Mutations in a minibinder against an NlpC/P60 family protein

The target was an NlpC/P60 family protein from an Actinomycetes bacterium.

Target sequence: MRRPLIAVVLACLFSPAAQARVAPPPAPKRRPARLAHRVVAFAKHQLGVRYRWGGISRRTGFDCSGLVYAAYRSIGRKVPHSTWGQMALGVRVRFPRLRPGDLVFTNGGGHVVLVVSRRAAIQAPHTGARVSYVSLRSLRGEMVAARRLLR

Starting binder sequence: MTVEEFKRFFKEQRKEFRKAYKELRKEGLGGRKFFRILKKGFRDNQKEQRKHMKDFIKEERKKR

Modelled complex:
């Protein structure tokens, strides 16, 4: 076969066709998507960090809304350290239209996760656990709200 | 986190919940059932947070 397993990763990240052939995007219209990817990148860097009730930093650990607080702070956006305060921000999003950077609220509004792709979110789940991925499909029946803060 | 910080946390949580409730009603989101679920979720979450506070105080006493 023409490509080793390493090439599969390179094809996903460094595909010349996807990167080289794209016409320059209209720069101002794409700023919210770039900010959303920065929020997601921040959250991915926190994978494995300990859950800590009341936590808002890598050093102390995160709780669920604390991870969101820190991720949005990383792009200069202040949000309250509270699922309830975060739920009141931005605009409503329906489940099929979830995008990276969106917030999904579960457990009656007491829990929040940060969407990182069409299929996955990152969360700080509970005491004894660490920042980790969670399937959006697994949350679909528990979702009480979803909000988009960047627009 | 001190006991005073916990007390402030609970007051701030109630304030943020009221704000969220008002904003979601203004947007016309959900019906009576949705807001009933949200109120229940808030009460349950407050219960869990108070349990964490009790556990925290218990742990602080062990450090003497």
């Amino acid at each position: 076969m023409r490509r080793p397993l390493i090439a599969v990763v390179l094809a996903c990240l460094f595909s010349p066709a996807a990167q080289a052939r794209v016409a320059p995007p209209p720069a101002p219209k794409r700023r919210p998507a770039r900010l959303a990817h920065r929020v997601v990148a921040f959250a991915k860097h926190q994978l494995g960090v300990r859950y800590r009730w009341g936590g808002i930093s890598r050093r102390t650990g995160f709780d669920c809304s604390g991870l969101v607080y820190a991720a949005y702070r990383s792009i200069g956006r202040k949000v309250p350290h509270s699922t309830w305060g975060q739920m009141a921000l931005g605009v409503r999003v329906r489940f099929p239209r979830l995008r990276p950077g969106d917030l999904v609220f579960t457990n009656g509004g007491g829990h929040v996760v940060l969407v990182v792709s069409r299929r996955a979110a990152i969360q700080a789940p509970h005491t004894g656990a660490r920042v980790s991925y969670v399937s959006l499909r697994s949350l679909r029946g528990e979702m009480v709200a979803a909000r988009r803060l960047l627009r | 986190m001190t006991v005073e910080e916990f007390k402030r946390f609970f007051k701030e949580q109630r304030k943020e919940f009221r704000k969220a409730y008002k904003e979601l009603r203004k947007e016309g989101l959900g019906g009576r059932k949705f807001f009933r679920i949200l109120k229940k979720g808030f009460r349950d979450n407050q219960k869990e947070q108070r349990k964490h506070m009790k556990d925290f105080i218990k742990e602080e006493r062990k450090k003497r």

All structures here came from modelling, and every effect on binding was predicted from those models rather than measured.

1. The first design carried Asn45→Asp in the binder's second helix, where the asparagine had rested against the target's Trp84. Predicted affinity rose sharply, and this became the working design. Asp45 kept that contact, formed a hydrogen bond to Trp84 and also reached the target's Gly110, while the binder's Leu38 settled against Trp84. A carboxylate is a good acceptor for the NH of a tryptophan ring, which probably explained the gain.

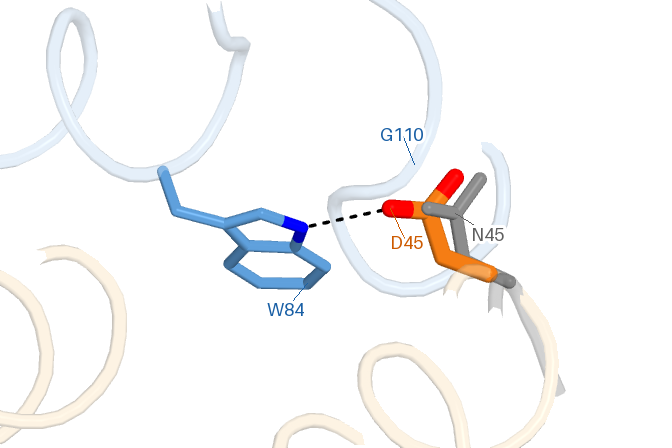
Asn45→Asp beside the target's Trp84 and Gly110, with the old side chain gray, the new one orange and target residues blue. In every panel, a dashed line is a polar contact in that particular model; the description keeps to bonds found in a majority of the models.

2. Farther along the second helix, Phe56→Gln replaced a ring that had no lasting contact with the target. The calculation favored the mutation, and it was carried forward. Gln56 lay against the target's Trp53, although the binder's Lys19 lost touch with the target's Ala88. A flexible polar side chain may have suited this edge of the interface better than an unused hydrophobic ring.

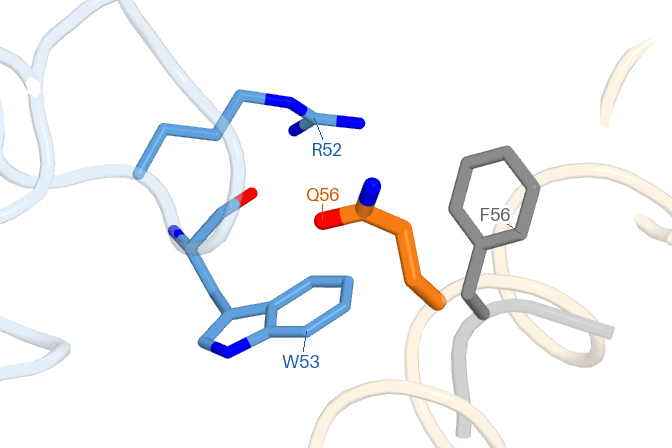
Phe56→Gln with the target's Arg52 and Trp53.

3. In the first helix, Gln13→Thr altered a residue that only grazed the target's Ser82 and Trp84. Computed binding went down, so glutamine stayed. Thr13 retained just a faint contact with Trp84. Threonine is shorter and branches close to the backbone, so it may have both lacked the reach for Ser82 and sat less comfortably in the helix.

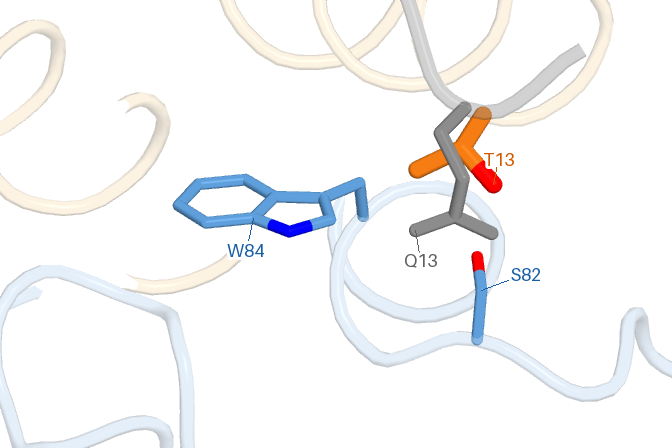
Gln13→Thr with the target's Ser82 and Trp84.

4. Glu27→Arg reversed a charge near the end of the first helix, where the glutamate had touched the target's Arg92 and formed a salt bridge with its Arg147. The mutation was predicted to diminish binding and was dropped. Arg27 instead hydrogen-bonded to the target backbone at Ala88 and Gly90. The binder shifted, and its Glu16 lost contact with the target's Ser82, Trp84 and Gly85. A positive charge probably fitted poorly beside the target's arginines.

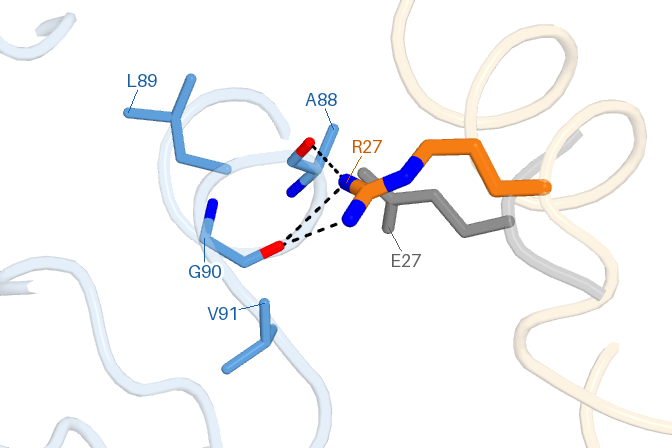
Glu27→Arg near target residues Ala88 to Val91, with the old binder laid onto the new pose.

5. This design combined Glu16→Tyr in the first helix with Phe42→Tyr and His52→Glu in the second. On the target, Glu16 had hydrogen-bonded to Ser82 and touched Trp84 and Gly85, Phe42 had leaned on Trp84, and His52 on Trp53. Computed binding went up, and all three mutations entered the working design. Tyr16 spread across the target's Pro80, Ser82, Trp84 and Gly85, while the binder's Gln13 took over the hydrogen bond to Ser82. Tyr42 stayed on Trp84, and Glu52 added a hydrogen bond to the target's Tyr51. Broader packing and new polar contacts could both have helped, but no single mutation could be credited.

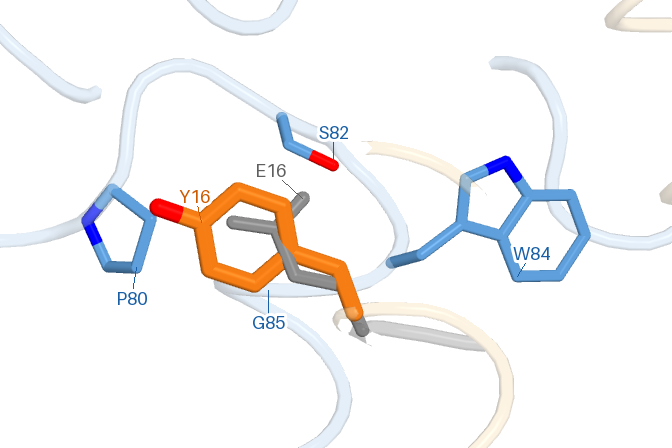
Glu16→Tyr with the target's Pro80, Ser82, Trp84 and Gly85.

6. Glu23→Arg changed a first-helix residue that lay against the target's Ala88. Predicted affinity hardly moved, and the working design kept its glutamate. Arg23 hydrogen-bonded to the target backbone at Ala88 and Gly90, but it also brought its positive charge up against the target's Arg147. The new bonds and the repulsion may have roughly cancelled.

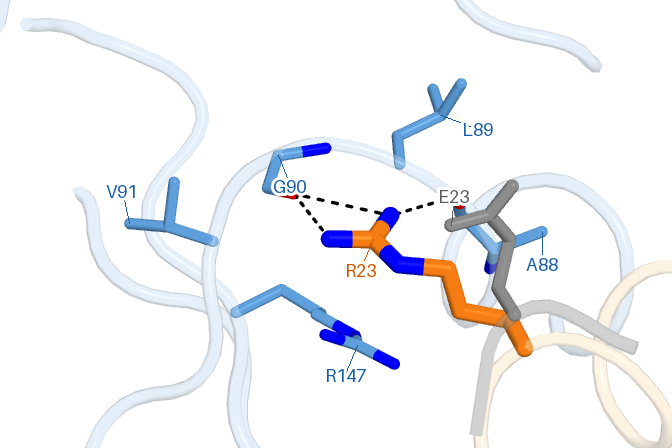
Glu23→Arg with the target's Ala88, Gly90 and Arg147.

7. Phe6→Tyr, Tyr16→Glu and Lys54→Leu came together. Neither Phe6 in the first helix nor Lys54 in the second had a stable partner, whereas Tyr16 covered the target's Pro80, Ser82, Trp84 and Gly85. The calculation showed no clear preference, and the set was not adopted. Tyr6 reached the target's Trp53, Leu54 stayed off the interface, and Glu16 gave up Pro80 while reclaiming the Ser82 hydrogen bond from the binder's Gln13. Either tyrosine was not essential at position 16, or the other mutations made up for its loss.

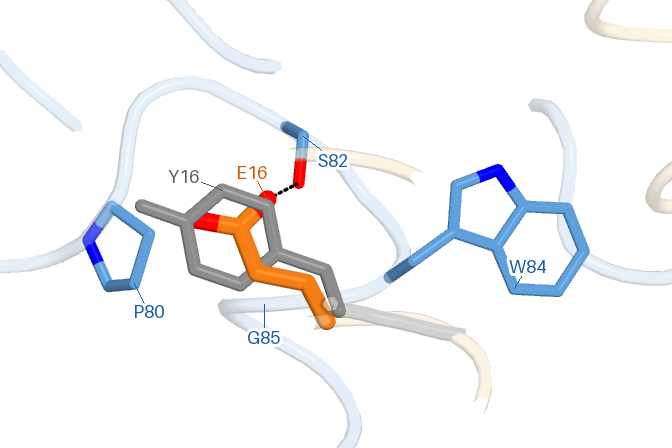
Tyr16→Glu with the target's Pro80, Ser82, Trp84 and Gly85.

8. Glu27→Asp shortened the binder side chain that paired with the target's Arg147. Computed binding stayed about level, and Glu27 was retained. Aspartate preserved the salt bridge and also touched the target's Arg92. Taken with the arginine tried earlier, this suggested that negative charge mattered more here than exact length.

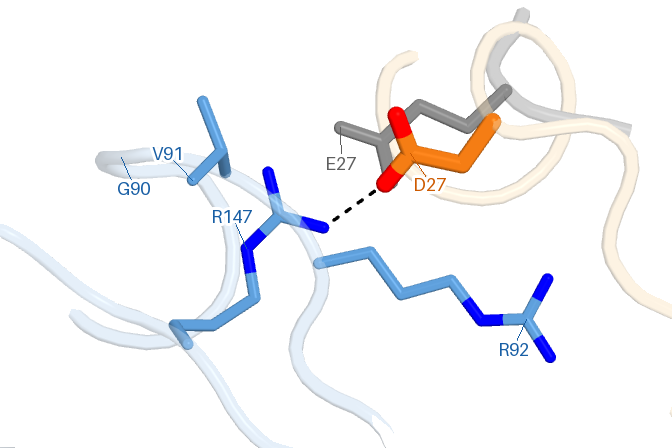
Glu27→Asp with the target's Gly90, Val91, Arg92 and Arg147.

9. The next design joined Ala20→Val and Glu27→Ile in the first helix with Glu60→Asp in the second. Ala20 had nestled against the target's Met87 and Ala88, while Glu27 and Glu60 had formed salt bridges with its Arg147 and Arg52, respectively. Predicted affinity fell steeply, and the design was set aside. The binder could not be placed reliably on the target, so there were no new contacts to interpret. Crowding at position 20 and the lost charge at position 27 were plausible causes, though neither was isolated.

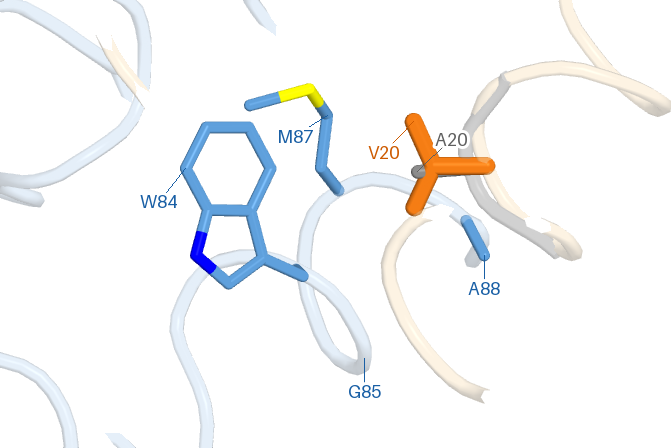
Ala20→Val near the target's Trp84, Gly85, Met87 and Ala88, with the variant laid onto the earlier design's pose.

10. Leu38→Phe, Asp45→Pro and Met53→Tyr all lay in the second helix. Leu38 had touched the target's Trp84, Asp45 had hydrogen-bonded to the same residue, and the binder's Met53 had rested on the target's Trp53. The calculation strongly disfavored the combination, and none of it was kept. The binder moved, and none of the new side chains held a consistent contact. Proline was a natural suspect, since it disrupts helices and removed the carboxylate, but the larger aromatic residues may also have contributed.

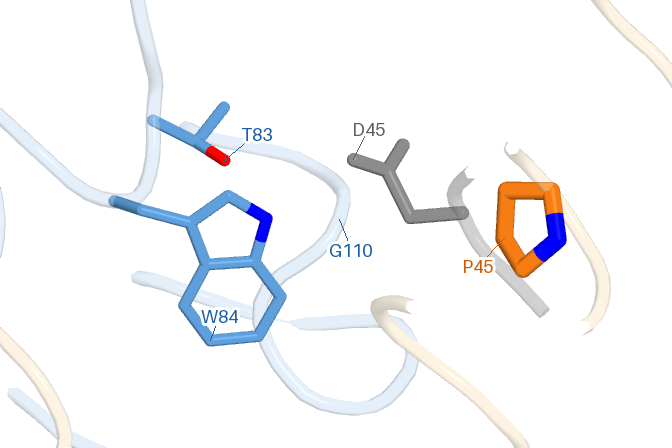
Asp45→Pro with the target's Thr83, Trp84 and Gly110.

11. Glu23→Gln removed the charge from a binder residue beside the target's Ala88. The mutation was expected to leave affinity essentially unchanged and was not taken up. Gln23 touched Ala88 as glutamate had, although the binder's Ala20 lost its own contact there. With acidic, basic and neutral residues faring alike, position 23 appeared tolerant of long polar side chains.

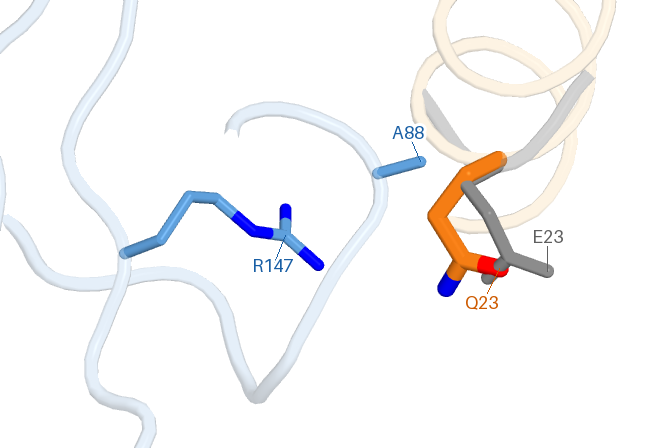
Glu23→Gln with the target's Ala88 and Arg147.

12. In the second helix, Gln46→Ser trimmed a residue that merely brushed the target's Trp84. Predicted affinity held steady, leaving the working design as it was. Ser46 made no persistent contact with the target, so the glutamine's glancing touch had probably contributed little.

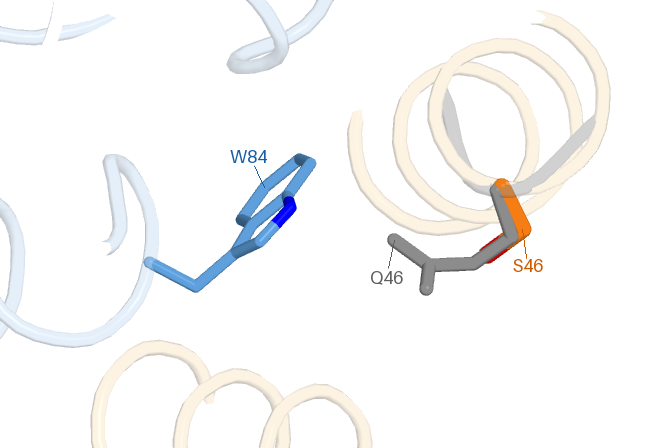
Gln46→Ser with the target's Trp84.

13. Near the end of the second helix, Glu60→Arg reversed the charge of a residue salt-bridged to the target's Arg52. There was little change in computed binding, and Glu60 remained. Arg60 found no regular partner, and the binder's Gln56 lost its packing against the target's Arg52 and Trp53. These losses did not explain the neutral result. Perhaps this peripheral salt bridge was worth little because water competes well for exposed charges.

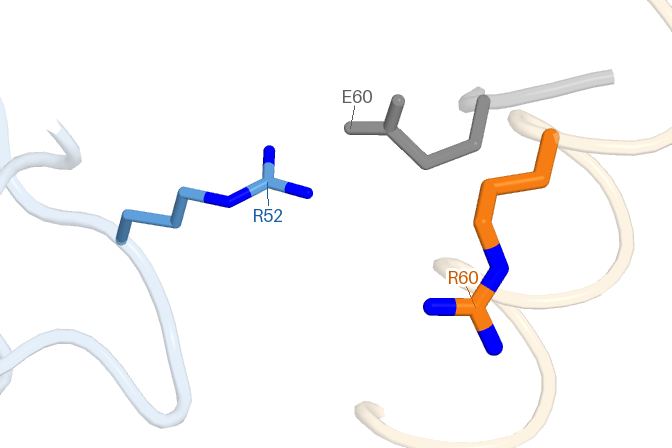
Glu60→Arg with the target's Arg52.

14. Glu27→Asp was tried again, now with Ile37→Thr and Gln49→Phe in the second helix. On the target, Glu27 had paired with Arg147, Ile37 had skimmed Gly108, and Gln49 had hydrogen-bonded to Trp53. Together they were expected to reduce affinity and were discarded. Asp27 kept the salt bridge and added contacts with the target's Arg92, Thr37 made no steady contact, and Phe49 lay on Trp53 without a hydrogen bond. The binder's Phe9, Gln56 and Glu60 also lost contacts around the target's Arg52 and Trp53. Since Asp27 alone had been neutral, the cost probably came from Phe49, Thr37 or both.

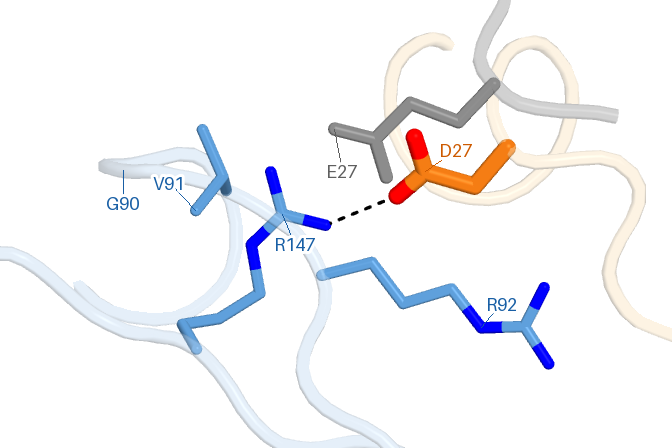
Glu27→Asp beside target residues Gly90 to Arg92 and Arg147.

15. Another second-helix design combined Leu38→Phe, Gln49→Glu and Gln56→Arg. Leu38 had leaned on the target's Trp84, and both glutamines had hydrogen-bonded to its Trp53, with Gln56 bonding to the backbone and also touching the target's Arg52. Computed binding dropped markedly, so the working design stood. Phe38 touched the target's Trp84 and Met87, while Glu49 and Arg56 met Trp53 without those hydrogen bonds. Arg56 also sat near the positive Arg52, which lost its salt bridge to the binder's Glu60. Repulsion and lost hydrogen bonds were likely causes, but the mutations' effects could not be separated.

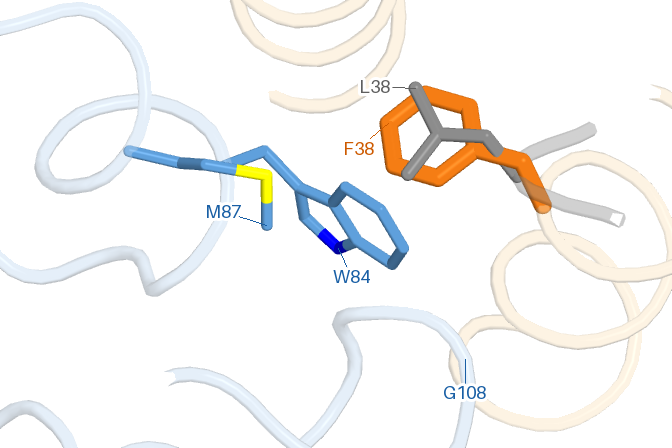
Leu38→Phe with the target's Trp84, Met87 and Gly108.

16. Ala20→Leu enlarged the small first-helix residue that sat against the target's Met87 and Ala88. Predicted affinity fell, and alanine was kept. Leu20 held those contacts and reached the target's Trp84 as well. However, the binder's Glu23 and Leu24 parted from Ala88 and Met87, and its Glu27 lost the salt bridge to the target's Arg147. The extra bulk seemed to prop this end of the helix away, a reading consistent with the earlier design containing Val20.

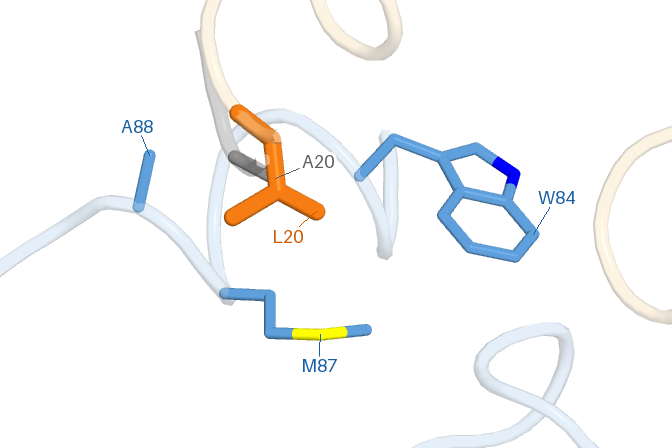
Ala20→Leu with the target's Trp84, Met87 and Ala88.

The best design overall was design 5, which carried Glu16→Tyr, Phe42→Tyr, Asn45→Asp, His52→Glu and Phe56→Gln. Its predicted binding was far better than that of the starting binder, and its interface was modelled with confidence.

Final binder sequence: MTVEEFKRFFKEQRKYFRKAYKELRKEGLGGRKFFRILKKGYRDDQKEQRKEMKDQIKEERKKR

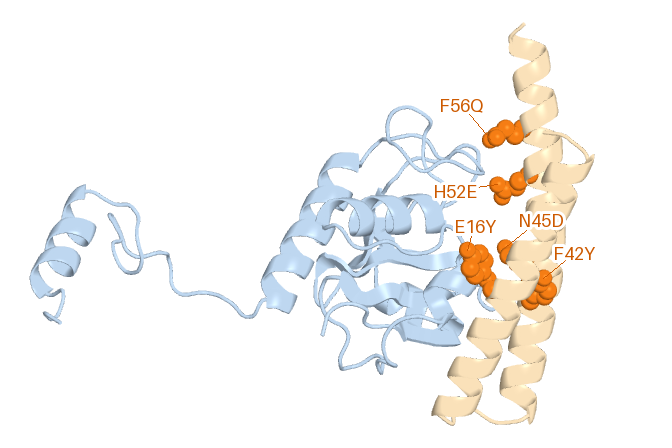
The whole final complex, with the target pale blue, the binder pale orange and side chains that differ from the start as orange spheres.

The predictions favored a binder that surrounded the target's Trp84 and Trp53 with both packing and hydrogen bonds. At Trp84, the clearest preference was for aspartate at binder position 45, alongside packing from the binder's Tyr16, Phe17, Leu38 and Tyr42. Around Trp53, they favored glutamine at position 56, in a setting where the binder's Gln49 and Glu52 supplied hydrogen bonds and its Phe9 and Met53 supplied nonpolar surface. Along the first helix, they favored glutamine over threonine at 13, a small residue at 20 facing the target's Met87 and Ala88, and an acidic residue at 27 facing its Arg147. Binder positions 23, 46 and 60 tolerated the single mutations tried.

The calculations argued against bulk at position 20 and positive charge at 27. Less certainly, because the evidence came from combined mutations, they also argued against proline at 45, arginine at 56 beside the target's Arg52, and replacements at 49 that gave up the hydrogen bond to the target's Trp53.